User: The target is a DUF4442 domain-containing protein from Flavobacteriales.

Target sequence: MNAQQFRKILFFKIPIAWIAGLRLKSFSNQKCEIKVKLSKFSQNPFRSMFWAVQGMAAEFTTGFMCMDQVQKSGEKISMLVLEQNGKFTKKAVGRITFVCDEGDKIKDVIQKAIDTKEGQTLKLTSRGYDESGDMVSEFWFLWTFKVKSKS

Starting minibinder sequence: SEEEEEEGREVYEYLMEPLRFQREVLREGLREGSPEPREFYDRVRAHLAFSRGVLAQAPYLTPERRAEVERLIAEVQRLLDEYYERYVRGQ

Predicted starting complex, target first:
């Protein structure tokens, strides 16, 4: 998936993320980076990035890698976040880059869901960094995967 | 004031980049069509309507910047109307 494809997905399927200004920085099987700038559309009343915009960008670094692997599997697999957690360590201003580098874990979990026909879970962590290189937030998402019973 | 100029420049940038993207999307849609032409049309129309709403509330745009935004909106609207005629009318 490239940056243009990412922008079209947001534009047509997730317009709130489009309005918030999420952009793909890099995408591979192992790693996803999504950047977002503080703007009039992403700020909270205290002139820093709204926590939900941070959470959305973080979730997408995990979710788009999962979606890519589900699509590559050729199987109809449902994906949902069961649980999440967020920790905020610095005021988020300027451009924030969210990174998930745990992509290697995804393929095996999806194959296990296919083989067993049972729900599988995978916890993925994403971290947001400002332009100084400081972490501003850290999220984890507990993803679930299950082959749809009606093929 | 300096704050007014900054705010005007920020809203100008928030209008121009998304409108250029809408133009690109419509140019591609006109060339290639879409699997769901009415959905394509409705989505782009909704984005253009949002851009118009931003412009209507935009403070401190210079006359030059306002005219530039309005010209791009008009171009996007023309492409959207053309898409409707080519792919959506009559289904």

Model: All structures and binding outcomes here come from computational prediction, and none is measured in an experiment.

User: In the binder's first helix, P18 rests against target W18. How does predicted affinity change with P18L?

Model: Predicted affinity rises. Leucine keeps the contact with target W18, and binder Y14 gains a hydrogen bond to the backbone of target I19 while leaving target S39. Proline strains a helix, so leucine probably steadies this one while offering a good nonpolar surface. P18L enters the parent sequence.

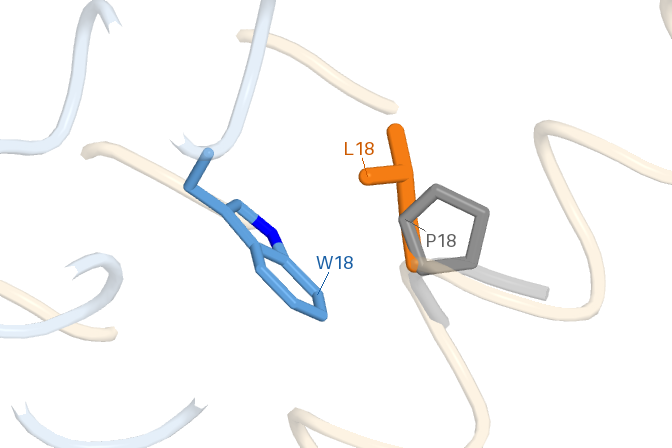
P18L beside target W18, with the old side chain gray, the new one orange and target residues blue. Here and below, any dashes link polar atoms that lie close in one sampled model; the discussion ignores those that don't recur across predictions.

User: In the second helix, binder R43 touches target F11, F12 and P15, and binder H47 touches target F11 and W18. They hydrogen-bond to the backbones of target F12 and F11, respectively. How does R43I+H47M alter the interaction?

Model: The modelled interaction is essentially unaltered, so the parent sequence stays. Both hydrogen bonds disappear, while I43 meets target F11 and F12, and M47 meets target F11 and I19. Nonpolar contact may make up for the lost bonds.

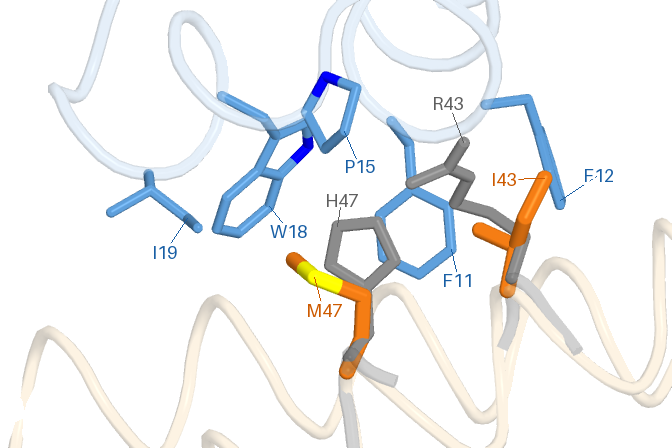
R43I+H47M with target F11, F12, P15, W18 and I19.

User: Binder F21, in the first helix, lies against target R7, K8, F11 and W18. Is the F21A mutant predicted to bind more tightly than the parent sequence?

Model: No, less tightly. Alanine only grazes target R7 and W18, and binder L18 and H47 also lose touch with that tryptophan. A methyl group is probably too small to fill the space the ring occupied.

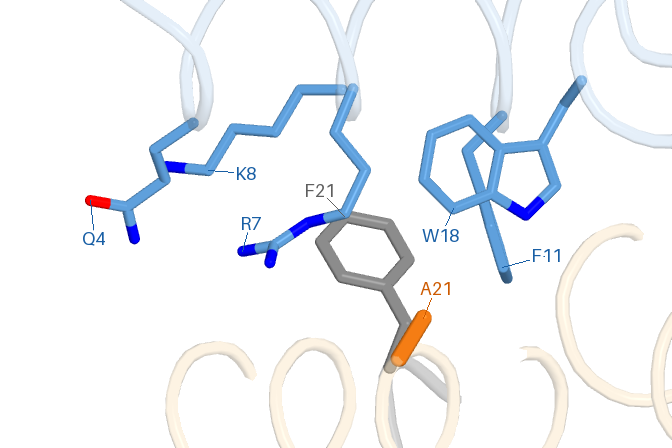
F21A with target R7, K8, F11 and W18.

User: Binder F21 and H47 both touch target F11 and W18. What does F21L+H47L do to predicted affinity?

Model: Predicted affinity falls sharply. L21 keeps target F11 and W18 but loses R7 and K8, while L47 touches only target F11 and makes no hydrogen bond. This mutant alone cannot show which replacement costs more.

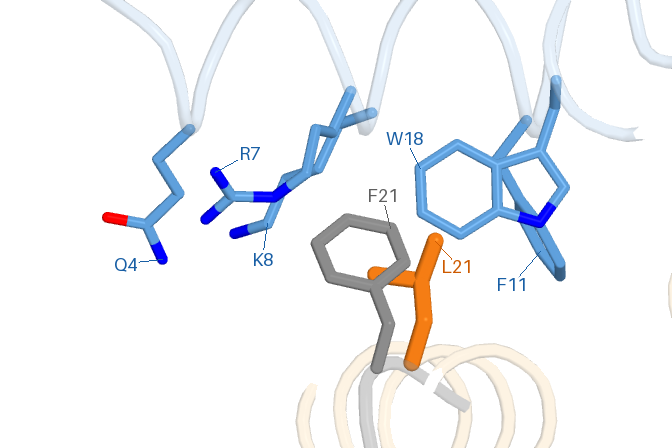
The F21L replacement with target R7, K8, F11 and W18.

User: Binder F40, in the second helix, leans on target F12. How does F40Y affect the interaction?

Model: The predicted interaction is about the same, and the replacement is not kept. Tyrosine makes the same contact with target F12, suggesting that the ring does the work and the hydroxyl adds little.

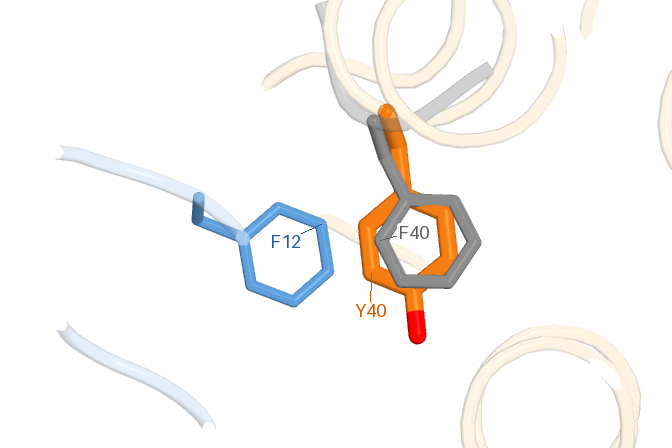
F40Y beside target F12.

User: Binder Y14, in the first helix, touches target F41 and hydrogen-bonds to the backbone of target I19. Does Y14V give tighter predicted binding?

Model: No, predicted binding is weaker. Valine still meets target F41 but cannot make the hydrogen bond. Binder E10 picks up a bond to the backbone of target K40, apparently too little to offset losing tyrosine's reach and ring.

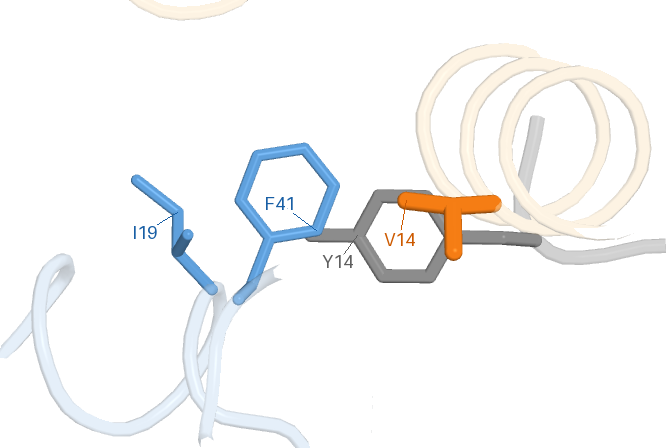
Y14V with target I19 and F41.

User: Binder V25 contacts target F11 and F12 from the first helix, and binder V44 contacts target F11 from the second. Describe the change in predicted affinity with V25I+V44L.

Model: Predicted affinity falls. I25 trades target F11 for K8 while keeping F12, and L44 touches both target phenylalanines. The extra bulk may crowd a snug spot, though neither replacement can be blamed individually.

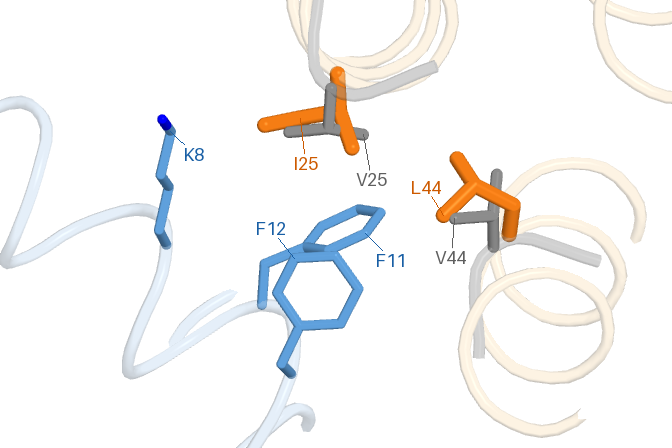
V25I+V44L with target K8, F11 and F12.

User: Binder F50, in the second helix, sits against target I19 and F41. How does F50L alter the interaction?

Model: The modelled interaction is diminished. Leucine retains target I19 but loses F41, so the longer, flat ring seems necessary to span both.

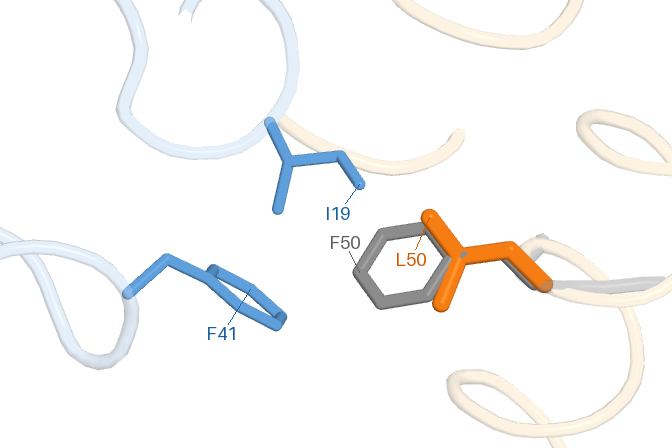
F50L with target I19 and F41.

User: Back to binder Y14, with its bond to the backbone of target I19 and its contact with target F41. Is Y14W expected to bind more tightly?

Model: No, it is expected to bind less tightly. Tryptophan preserves both interactions and adds nonpolar contact with target I19, so the contacts do not explain the decline. Since valine also falls short, tyrosine's particular size and shape may matter.

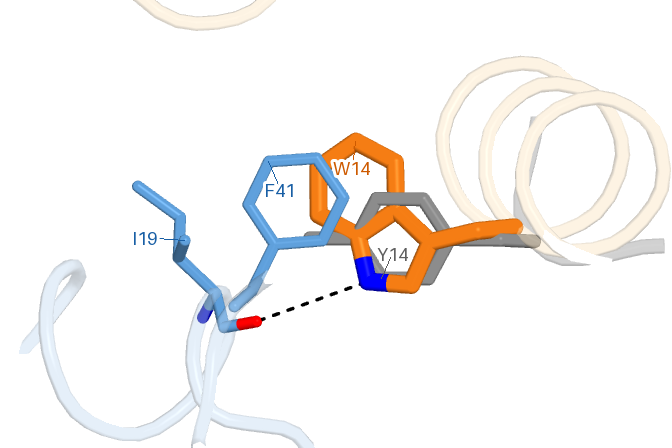
Y14W with target I19 and F41.

User: Binder E7, early in the first helix, lies along target K40 and forms a salt bridge with it. What happens to predicted affinity with E7I?

Model: It drops steeply in the prediction. Isoleucine still touches target K40 but cannot pair with its charge, and binder F50 loses target F41. A salt bridge appears between binder E3 and target R47, but seems a poor substitute.

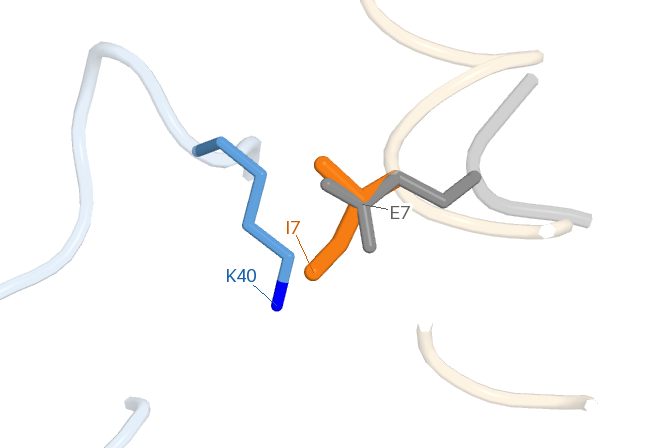
E7I beside target K40.

User: Binder F50 spans target I19 and F41. State how F50Q changes the interaction.

Model: The predicted interaction weakens. Glutamine makes no lasting contact with the target, and new polar contacts from binder E10 and E17 do not make up the difference. As with leucine, the likely cost is leaving this hydrophobic patch less well covered.

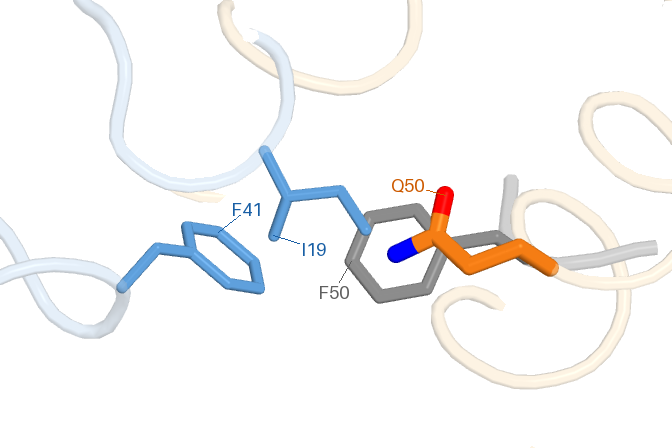
F50Q with target I19 and F41.

User: Binder F21 contacts target R7, K8, F11 and W18, and binder H47 shares the last two. Does F21L+H47S tighten predicted binding?

Model: No, predicted binding is about as tight, and the parent sequence stands. L21 touches target R7, F11 and W18, S47 touches target F11, and binder Y14, E17 and L18 gain contacts around those target rings. This mutant differs from F21L+H47L only at position 47, so alongside L21, serine is much better tolerated there than leucine. Its small size may let the neighbors settle closer.

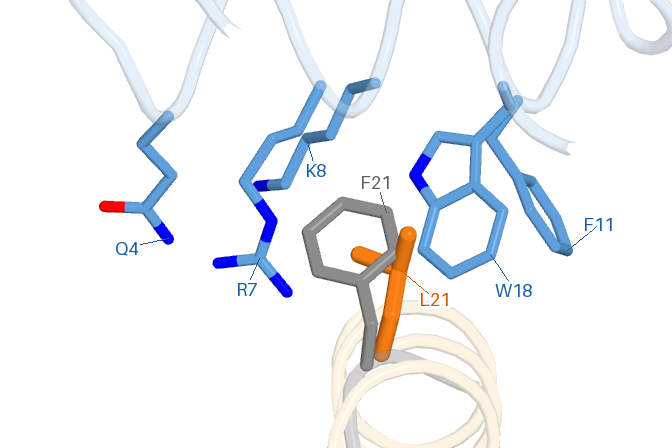
The F21L replacement with target R7, K8, F11 and W18.

User: Binder E7 pairs with target K40. How does predicted affinity respond to E7L?

Model: Predicted affinity falls a long way. Leucine touches target K40 without a salt bridge, and the binder loses contacts with target Q4, K8 and F41. Two different nonpolar replacements fare alike, which points to the negative charge as the important feature.

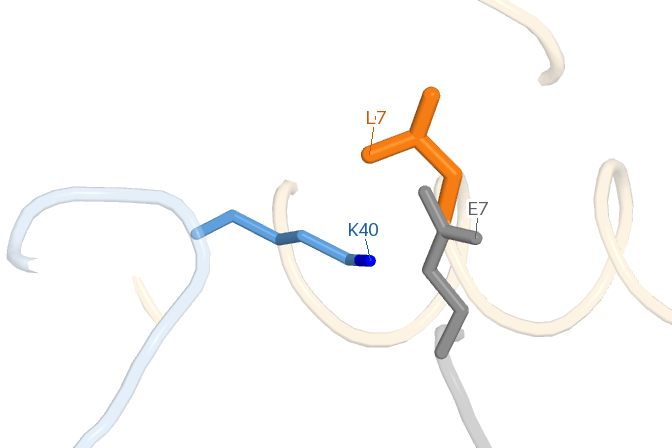
E7L beside target K40.

User: Binder E28, late in the first helix, forms a salt bridge with target K8. How does E28H alter the interaction?

Model: The modelled interaction is greatly diminished. Histidine, mostly uncharged at neutral pH, finds no stable partner on the target. Nothing else shifts, so the lost charge pair is the likely cause.

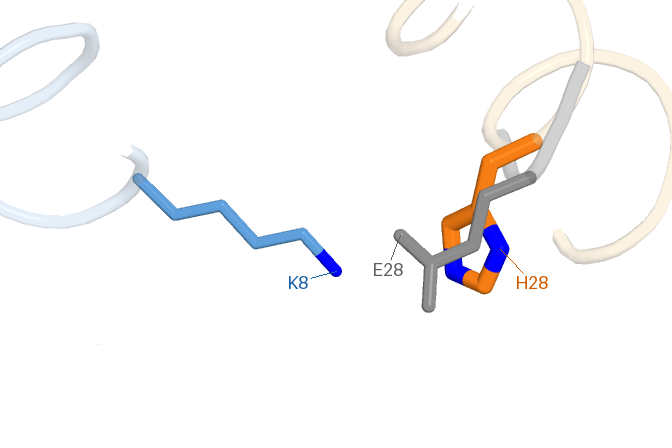
E28H beside target K8.

User: Binder R43 touches target F11, F12 and P15 and hydrogen-bonds to the backbone of that F12. Is R43K predicted to bind more tightly?

Model: Yes, more tightly. Lysine keeps the bond and the contact with target F12 but gives up target F11 and P15. The slimmer side chain may fit more easily, although the contacts alone do not explain the gain. R43K joins P18L in the parent sequence.

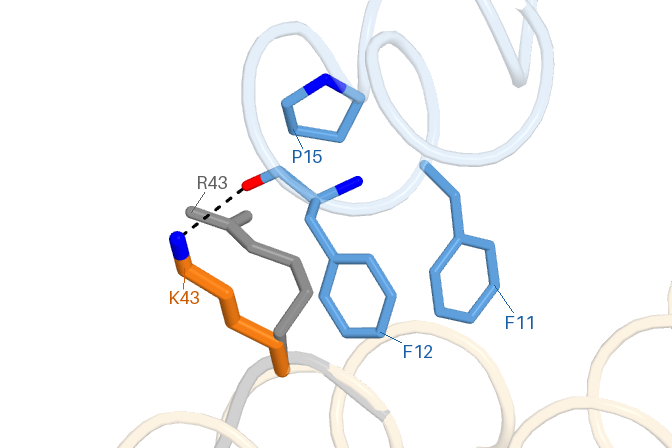
R43K with target F11, F12 and P15.

User: Binder F21 and H47 both contact target F11 and W18, and H47 bonds to the backbone of target F11. What is the change in predicted affinity with F21D+H47A?

Model: Predicted affinity falls heavily. D21 touches target R7 and hydrogen-bonds to target W18 but loses K8 and F11. A47 stays against both target rings without the backbone bond. Placing a charge beside aromatic rings is plausibly costly, but the two effects cannot be separated.

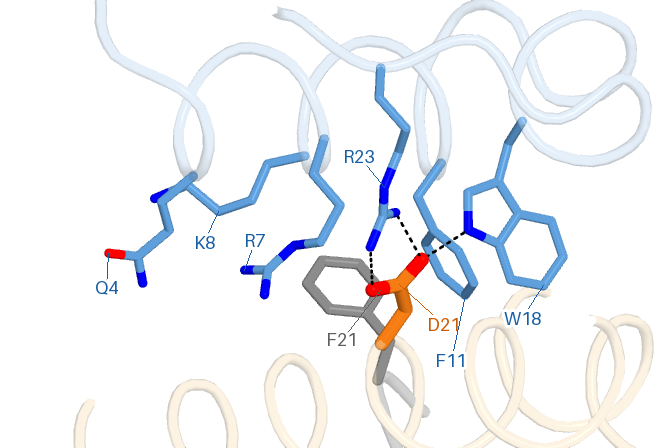
The F21D replacement with target R7, K8, F11 and W18.

User: Binder V11 in the first helix and D42 in the second make no consistent contact with the target. How does V11D+D42E affect the interaction?

Model: The predicted interaction is enhanced. D11 forms a salt bridge with target K40, joining binder E7, while E42 stays out of contact. The new charge pair is the likelier explanation, though no mutant isolates it. Both replacements pass into the parent sequence.

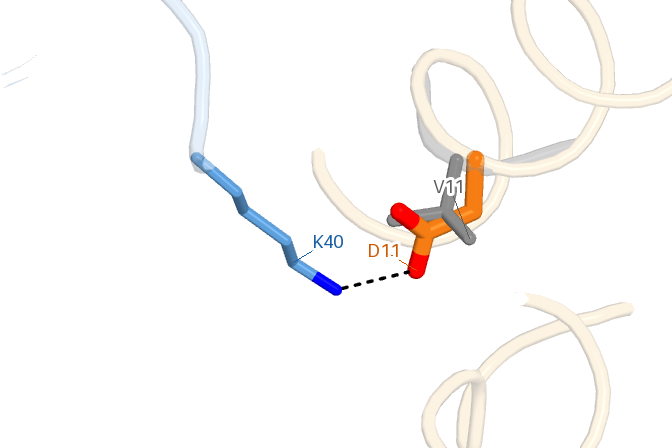
The V11D replacement beside target K40.

User: Binder Q57, in the second helix, only brushes target K40. Does Q57R give tighter predicted binding?

Model: No, it is predicted to bind just as tightly, and the parent sequence is retained. Arginine also only skims target K40, so this position is probably too peripheral for the added charge to matter.

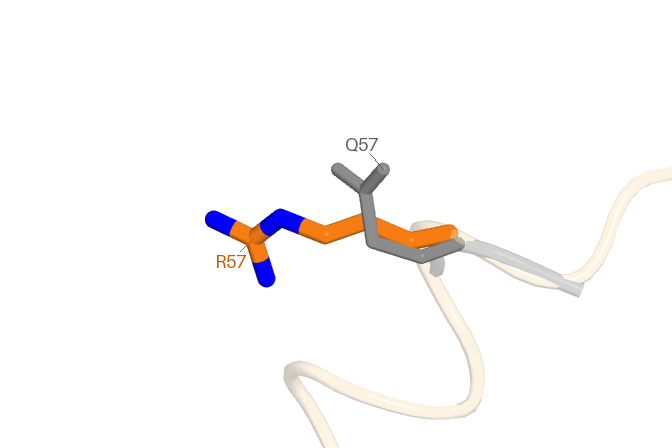
Q57R, with no target residue near enough to be drawn.

User: Which design is best overall?

Model: The one carrying V11D+P18L+D42E+R43K. It is predicted to bind far better than the starting design, with a confidently modelled interface.

Final sequence: SEEEEEEGREDYEYLMELLRFQREVLREGLREGSPEPREFYEKVRAHLAFSRGVLAQAPYLTPERRAEVERLIAEVQRLLDEYYERYVRGQ

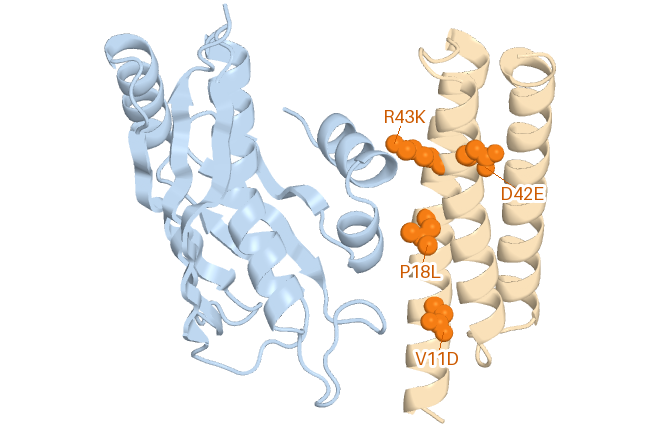
The final complex, with the target pale blue, the binder pale orange and side chains that differ from the start shown as orange spheres.

User: What does this target want from a binder?

Model: The predictions favor a closely fitted hydrophobic center flanked by acidic residues. Binder E7 and D11 pair with target K40, and binder E28 pairs with target K8. Removing the charge at binder position 7 or 28 brings some of the largest predicted losses.

In the center, they favor binder F21 against target F11 and W18, binder F50 across target I19 and F41, and binder Y14 bonding to the backbone of target I19. Leucine suits binder position 18 better than proline, lysine suits 43 better than arginine, and 40 accepts phenylalanine or tyrosine. Histidine at binder position 47 supplies a backbone hydrogen bond, though methionine or serine is tolerated in certain combinations.

They disfavor alanine at binder position 21, leucine or glutamine at 50, and valine or tryptophan at 14. They also count against enlarging binder V25 and V44 together, and against the pairs F21L+H47L and F21D+H47A. Extra contacts do not by themselves raise predicted affinity, and shape and charge appear to matter more.